# Editing a minibinder against a DUF6514 family protein

Target, a DUF6514 family protein from uncultured Oscillibacter sp. (possibly a single domain of it): MSGNDAHSSGHTYQYELYQMASAGSSSPYGILGRERLGGAWATVAVIAAFSDNREAVMRLAEKCTDLQLSPGQLLDVVSDFIAQESMDAPSRRKRGTQ

Starting binder, 89 residues: MSELEERWENLNYAAYFRYEDGFVTVTVERKPSSKSPAYRFSFSPPVSAFDEDVLEAFFEFAQEALSDFGPDPEELEELLRRFLRRVRR

This is the structural model for those sequences.
Amino acid sequence: MSGNDAHSSGHTYQYELYQMASAGSSSPYGILGRERLGGAWATVAVIAAFSDNREAVMRLAEKCTDLQLSPGQLLDVVSDFIAQESMDAPSRRKRGTQ
Amino acid sequence: MSELEERWENLNYAAYFRYEDGFVTVTVERKPSSKSPAYRFSFSPPVSAFDEDVLEAFFEFAQEALSDFGPDPEELEELLRRFLRRVRR
Repeated sequence: MSGNDAHSSGHTYQYELYQMASAGSSSPYGILGRERLGGAWATVAVIAAFSDNREAVMRLAEKCTDLQLSPGQLLDVVSDFIAQESMDAPSRRKRGTQ
Repeated sequence: MSELEERWENLNYAAYFRYEDGFVTVTVERKPSSKSPAYRFSFSPPVSAFDEDVLEAFFEFAQEALSDFGPDPEELEELLRRFLRRVRR
């Protein structure tokens, strides 16, 4: 850690698990994305209710944060995650070359 | 890939509705003004999961983001229901 100890303080985007409090969905988990605007975090994207696998979605959100994924790319990443989940459900790398 | 898209706009803000890959995305933008900076928020549930609870969650986020000059919730809901009927036939 050669001087880059505070990753969250250097981030522009943050992603976390989202679960609707009032949803009775069989796939209640999604991702909420925030952007740092003017020294405060603002919610800028939510992909709701796309998975029943809490742990996998949490790990995806952590990966999106680590990679500083742009919110405009989040739906593509989630769509890829759903496709991978339906096959064998390992953690999925986001897009890239085939 | 976008399959359907619709835009609504007034003086203070815009809403975009898009259907792609089984998701309905509702994007709300507050236009910049002398009193307020621009702000944009997107909410994307699966079309199969869209119900009253999902709609309520969307408005909770939109209200927080657009508290002073957000859209009339009833008008936005009507536009969204119209869009969903086109998506679902």

The site centred on a target strand, where the backbones of V44, V46 and A48 paired with S42 and S44 of the binder's fourth strand. On one side, the binder's first helix lay against target Y18, M20, S22 and L32. On the other, its third strand met a hydrophobic patch of target I47, F50, L75 and I82.

All structures were model-generated, and the binding effects were predicted from them rather than measured. Each variant was made from and compared with the reference, the best design up to that point.

## F23V/A57Y

Binder F23, in the third strand, rested on the target's hydrophobic patch, and A57, in the helix, touched target M20. The predicted verdict on F23V/A57Y was that binding worsened greatly. The variant could not be placed reliably on the target. Valine may have been too short to cover the patch, but the tyrosine could also have contributed.

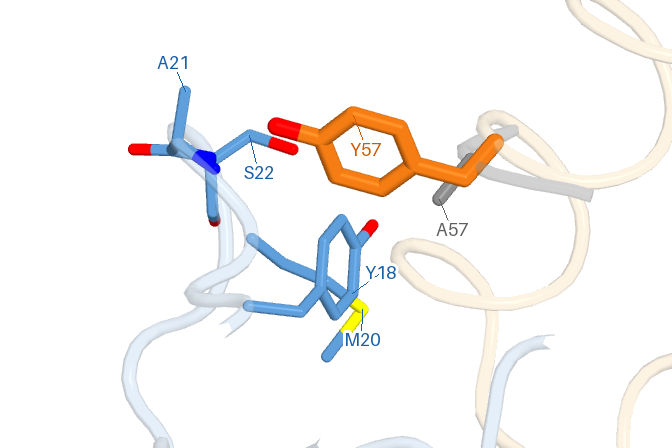
A57Y overlaid on the reference pose, with the old side chain gray, the new one orange and target Y18, M20, A21 and S22 blue. The close-ups each come from a single predicted structure, whose polar contacts are dashed; only those that persist from model to model count as bonds in the text.

## P46V

Binder P46, in the fourth strand, sat against target loop residues A49 and F50. In the prediction, P46V seemed to hurt binding badly. No dependable complex emerged. Proline's ring may have fitted this loop while also holding the binder backbone in a shape that valine did not enforce.

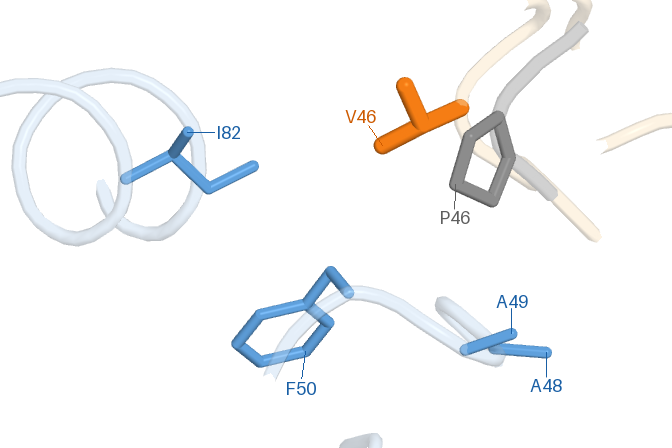
P46V beside target A48, A49, F50 and I82.

## F23P/R40K

Binder F23 contacted target I47, F50, L75 and I82, whereas R40, in the fourth strand, only grazed target V44. Predicted affinity for F23P/R40K was sharply down, and the binding geometry was uncertain. Lysine kept the charge, while proline removed an aromatic ring and generally suits strands poorly. F23P was therefore the likelier cause, though it was not tested alone.

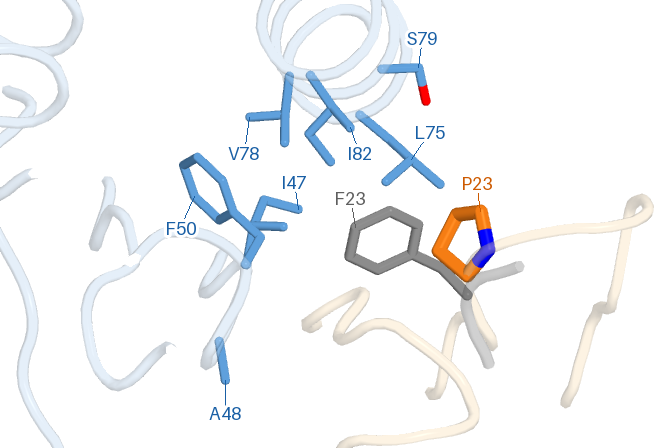
F23P overlaid on the reference pose, among target I47, F50, L75 and I82.

## F41L/F43W

In the binder's fourth strand, F41 lay across target T43, V44 and V46, and F43 across target V46 and A48. It seemed that F41L/F43W left computed affinity much lower.

Binder L41 no longer reached target V46, while W43 kept the old contacts and added target Y18. Elsewhere, binder F23 lost target F50, and binder S44 lost both its contact with target I47 and its backbone hydrogen bond to target A48. Together, the edits may have loosened the strand pairing.

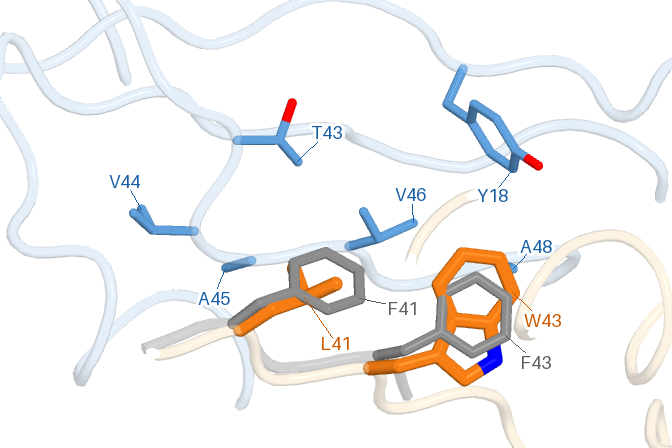
F41L/F43W with target Y18, T43, V44, V46 and A48.

## Y39F/V54L

Binder Y39, in the fourth strand, touched target L37 and hydrogen-bonded to the backbone of target T43. Binder V54, in the helix, met target M20. Put simply, Y39F/V54L was predicted to make the binder stick far less tightly. No trustworthy placement was found, so the missing tyrosine hydroxyl and crowding by the larger leucine both remained possible explanations.

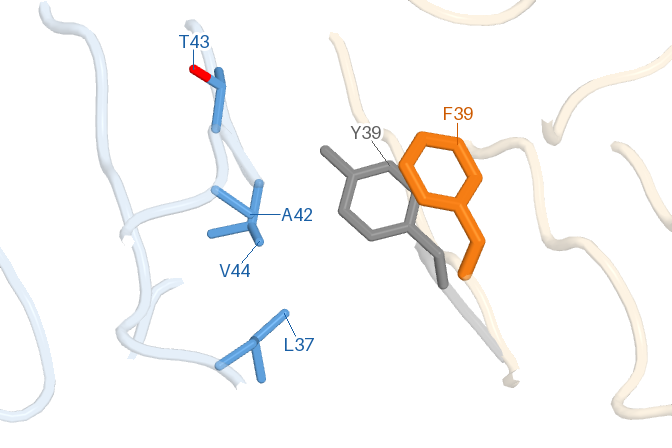
Y39F overlaid on the reference pose, near target L37, A42, T43 and V44.

## Y39N/A57Y

Binder Y39 engaged target L37 and T43, and binder A57 leaned on target M20. Relative to the reference, Y39N/A57Y was predicted to strongly disfavor complex formation.

Binder N39 only brushed target L37 and lacked the hydrogen bond to target T43. Binder Y57 contacted target M20 and S22 and hydrogen-bonded to target A21 and S22, while binder D53 lost its contact with that serine. The tyrosine's gains may have failed to offset the losses at position 39, or its bulk may have carried its own cost.

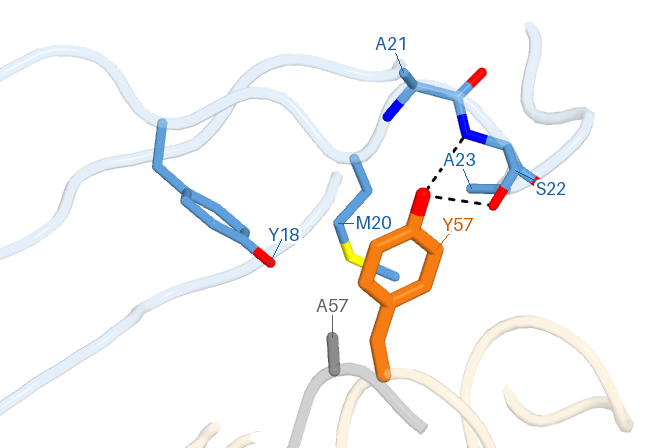
A57Y beside target Y18, M20, A21, S22 and A23.

## S44Y

Binder S44 made backbone hydrogen bonds with target V46 and A48 and touched target I47. The computed verdict on S44Y was much worse binding, with no reliable bound arrangement. Tyrosine can make the same backbone bonds, so the likely trouble was fitting a large ring beside the paired strands.

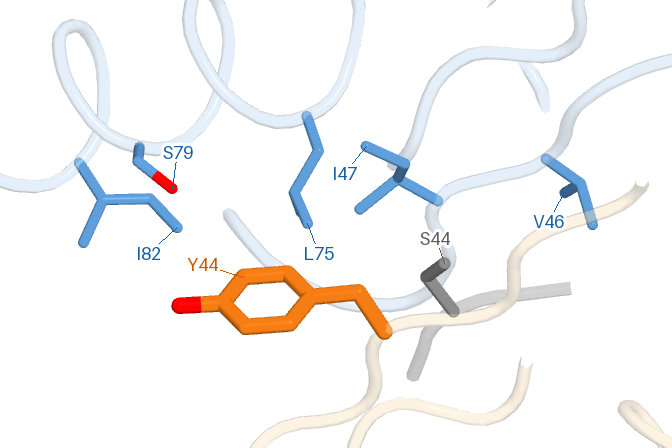
S44Y with target V46, I47, L75, S79 and I82.

## R40F/F43L

Binder R40 made only glancing contact with target V44, while binder F43 covered target V46 and A48. R40F/F43L appeared to do severe harm to predicted binding. The complex was too uncertain to interpret. Leucine may have covered the target strand less well than a flat ring, but its effect could not be separated from that of R40F.

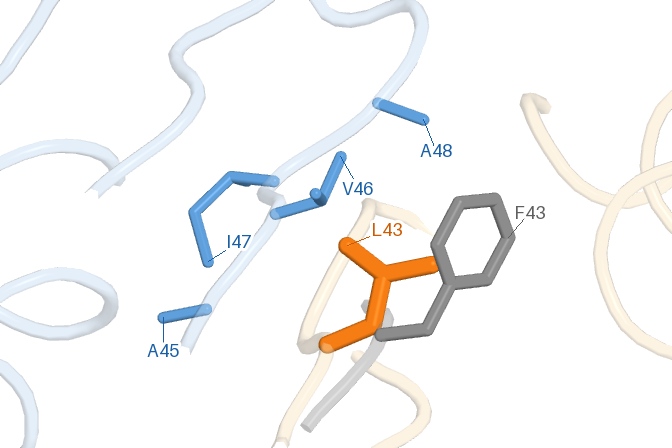
F43L overlaid on the reference pose, against target A45, V46, I47 and A48.

## Y39N/R40V

Binder Y39 reached target L37 and the backbone of target T43, and its neighbour R40 skimmed target V44. Expected affinity fell steeply with Y39N/R40V, and the binder found no well-defined position. The shorter asparagine probably could not replace tyrosine, as the earlier variant containing Y39N also suggested, although neither isolated it.

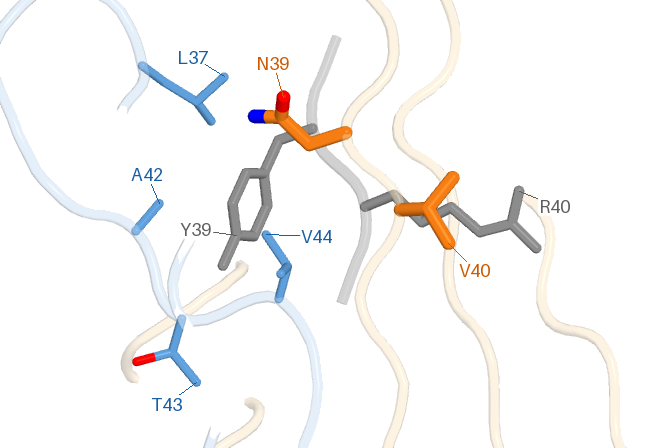
Y39N/R40V near target L37, A42, T43 and V44.

## F43Y

This edit added a hydroxyl to binder F43, whose ring rested on target V46 and A48. F43Y appeared to leave modelled affinity far lower, so the starting design remained the reference.

Binder Y43 kept those contacts and also touched and hydrogen-bonded to target Y18. The contacts therefore did not explain the result. One possibility is that taking the hydroxyl out of water cost more than the new bond returned.

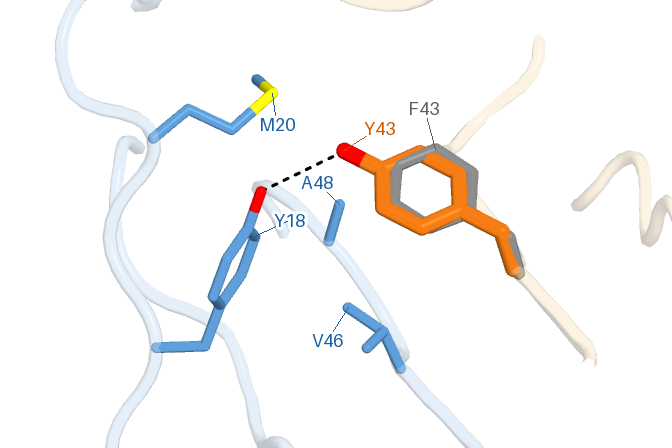
F43Y with target Y18, M20, V46 and A48.

## F23W

Binder F23 lay on the patch formed by target I47, F50, L75 and I82. In plain terms, F23W was predicted to make the binder stick more tightly, and this variant became the reference.

Binder W23 retained those contacts, reached target V78 and hydrogen-bonded to target S79. Binder D21 also no longer sat close to the like-charged target D76. The larger indole probably filled the patch more completely while offering its NH to the serine, and reduced charge repulsion may have helped.

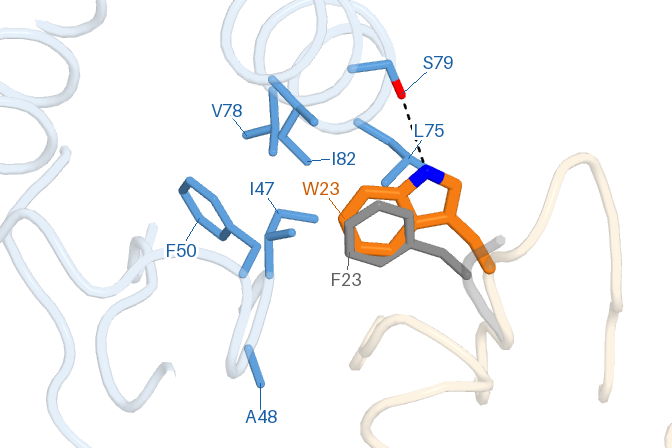
F23W among target I47, F50, L75, V78, S79 and I82.

## F41I

Binder F41 spanned target T43, V44 and V46. Compared with the reference, now carrying W23, F41I seemed to heavily disfavor complex formation in the model. Binder I41 kept target T43 and V44 but lost V46, just as leucine had. This suggested that the position needed the reach of the phenyl ring as well as its hydrophobicity.

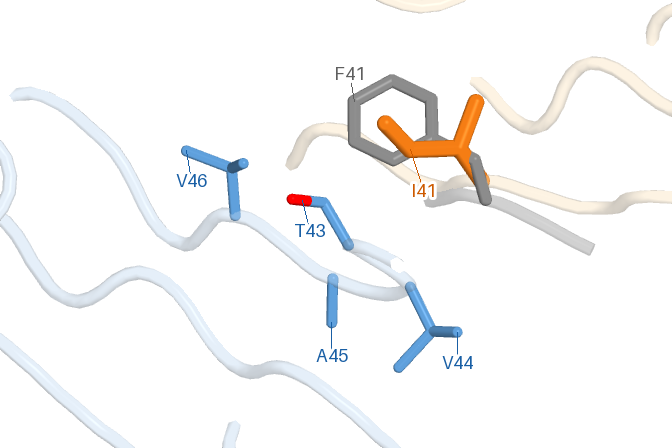
F41I against target T43, V44, A45 and V46.

## F41Q/F43W

Binder F41 and F43 together covered target T43, V44, V46 and A48. For F41Q/F43W, the verdict was a large loss of predicted binding. No credible complex was available to inspect. Polar glutamine probably made a poor substitute on this largely nonpolar surface, and tryptophan may have added strain, though F43W was never tried alone.

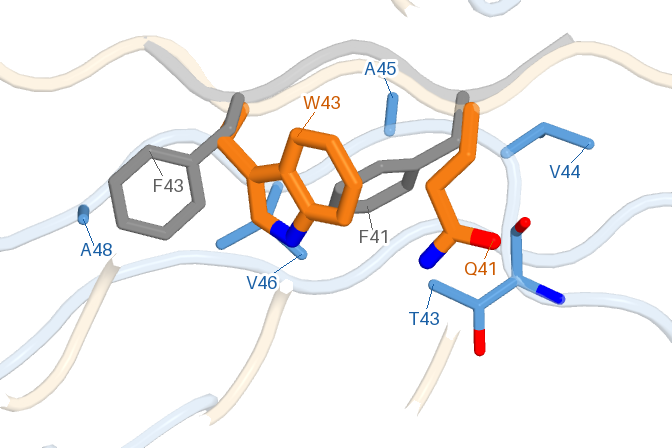
F41Q/F43W overlaid on the reference pose, along target T43, V44, V46 and A48.

## W23Y/S42V

Binder W23 filled the hydrophobic patch and bonded to target S79, while binder S42 paired through its backbone with target V44 and V46. W23Y/S42V seemed to damage computed binding severely, and the binder's placement was unresolved. Tyrosine may have matched neither the indole's area nor its hydrogen-bond geometry, and branched valine may have crowded the paired strands.

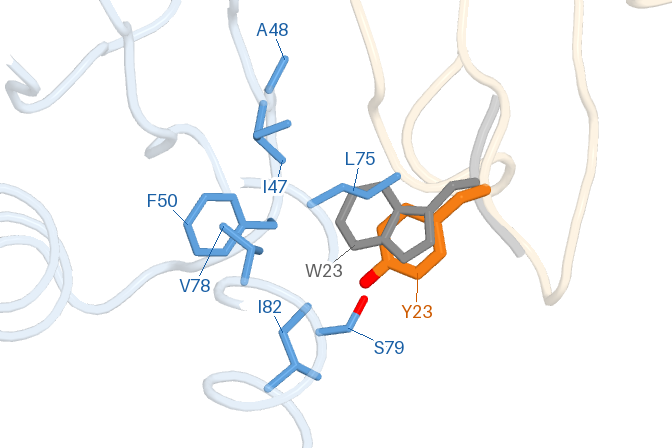
W23Y overlaid on the reference pose, among target I47, F50, L75, V78, S79 and I82.

## F43R/F61L

Binder F43 touched target V46 and A48, and binder F61 reached from the helix to target Y18, L32, T43 and V46. Predicted affinity was far down for F43R/F61L, with no convincing bound structure. Placing a charge against nonpolar residues and shrinking a well-packed side chain were both plausible causes.

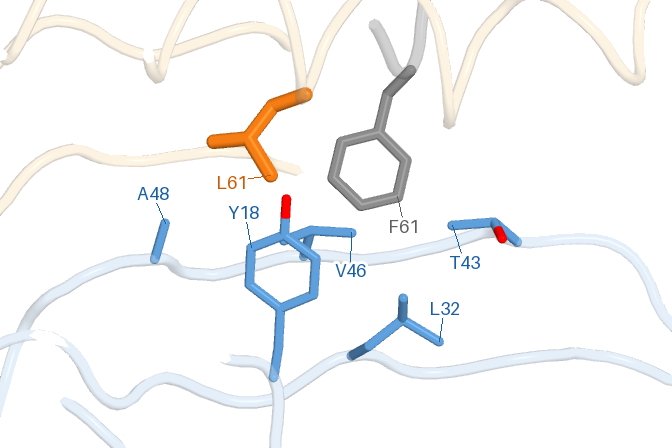
F61L with target Y18, L32, T43, V46 and A48.

## P45A/S48R

Binder P45, in the fourth strand, scarcely met target A48, and binder S48, in a loop, had no consistent target contact. It seemed that P45A/S48R left predicted affinity higher, and both edits were carried forward.

Binder A45 settled against target A48, while binder R48 still had no lasting partner. Replacing proline may have let the strand sit closer, but an indirect contribution from arginine could not be excluded, so neither edit earned the credit alone.

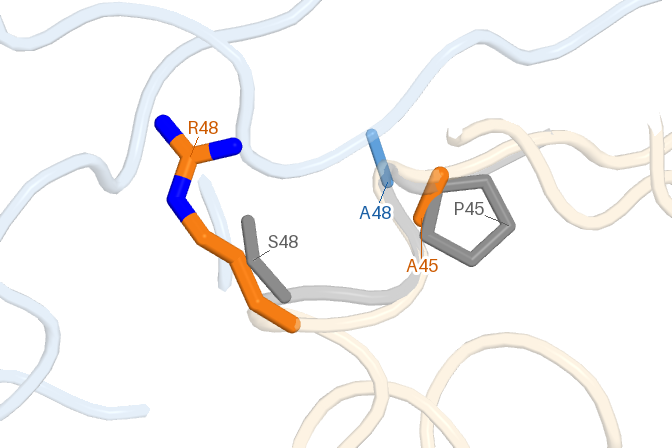
P45A/S48R with target A48.

## The resulting design

The best design overall carried F23W/P45A/S48R and was predicted to bind far better than the start, with a confidently modelled interface.

Final sequence: MSELEERWENLNYAAYFRYEDGWVTVTVERKPSSKSPAYRFSFSAPVRAFDEDVLEAFFEFAQEALSDFGPDPEELEELLRRFLRRVRR

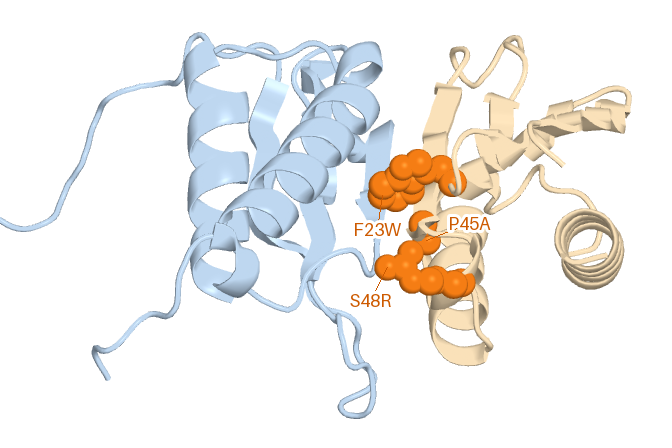
The whole final complex, with the target pale blue, the binder pale orange and the side chains changed by F23W/P45A/S48R as orange spheres.

## What this target wants from a binder

The predictions favored a binder strand paired with the backbone of target V44, V46 and A48, with small serines at binder positions 42 and 44 and proline at 46 against the target's A49–F50 loop. Alanine at binder position 45 and arginine at 48 were favored as a pair.

Aromatic side chains surrounded this pairing. Tryptophan was preferred at binder position 23, where in the final model it contacted target I47, L75, V78 and I82 and bonded to target S79. Phenylalanine was preferred at binder positions 41 and 43, both over target V46. Binder Y39, bonded to target T43, and binder F61, against target Y18 and L32, also appeared worth keeping, as did the binder's compact V54 and A57 on target M20. The evidence for those four came only from combined edits.

The predictions argued against a bulky ring at binder position 44, valine at 46, a shorter aliphatic side chain at 41 and a hydroxyl on the ring at 43. Variants that shrank position 23 also fared badly, though always alongside another edit. An added hydrogen bond was not enough to predict a gain: it accompanied better computed binding with W23 and much worse with Y43.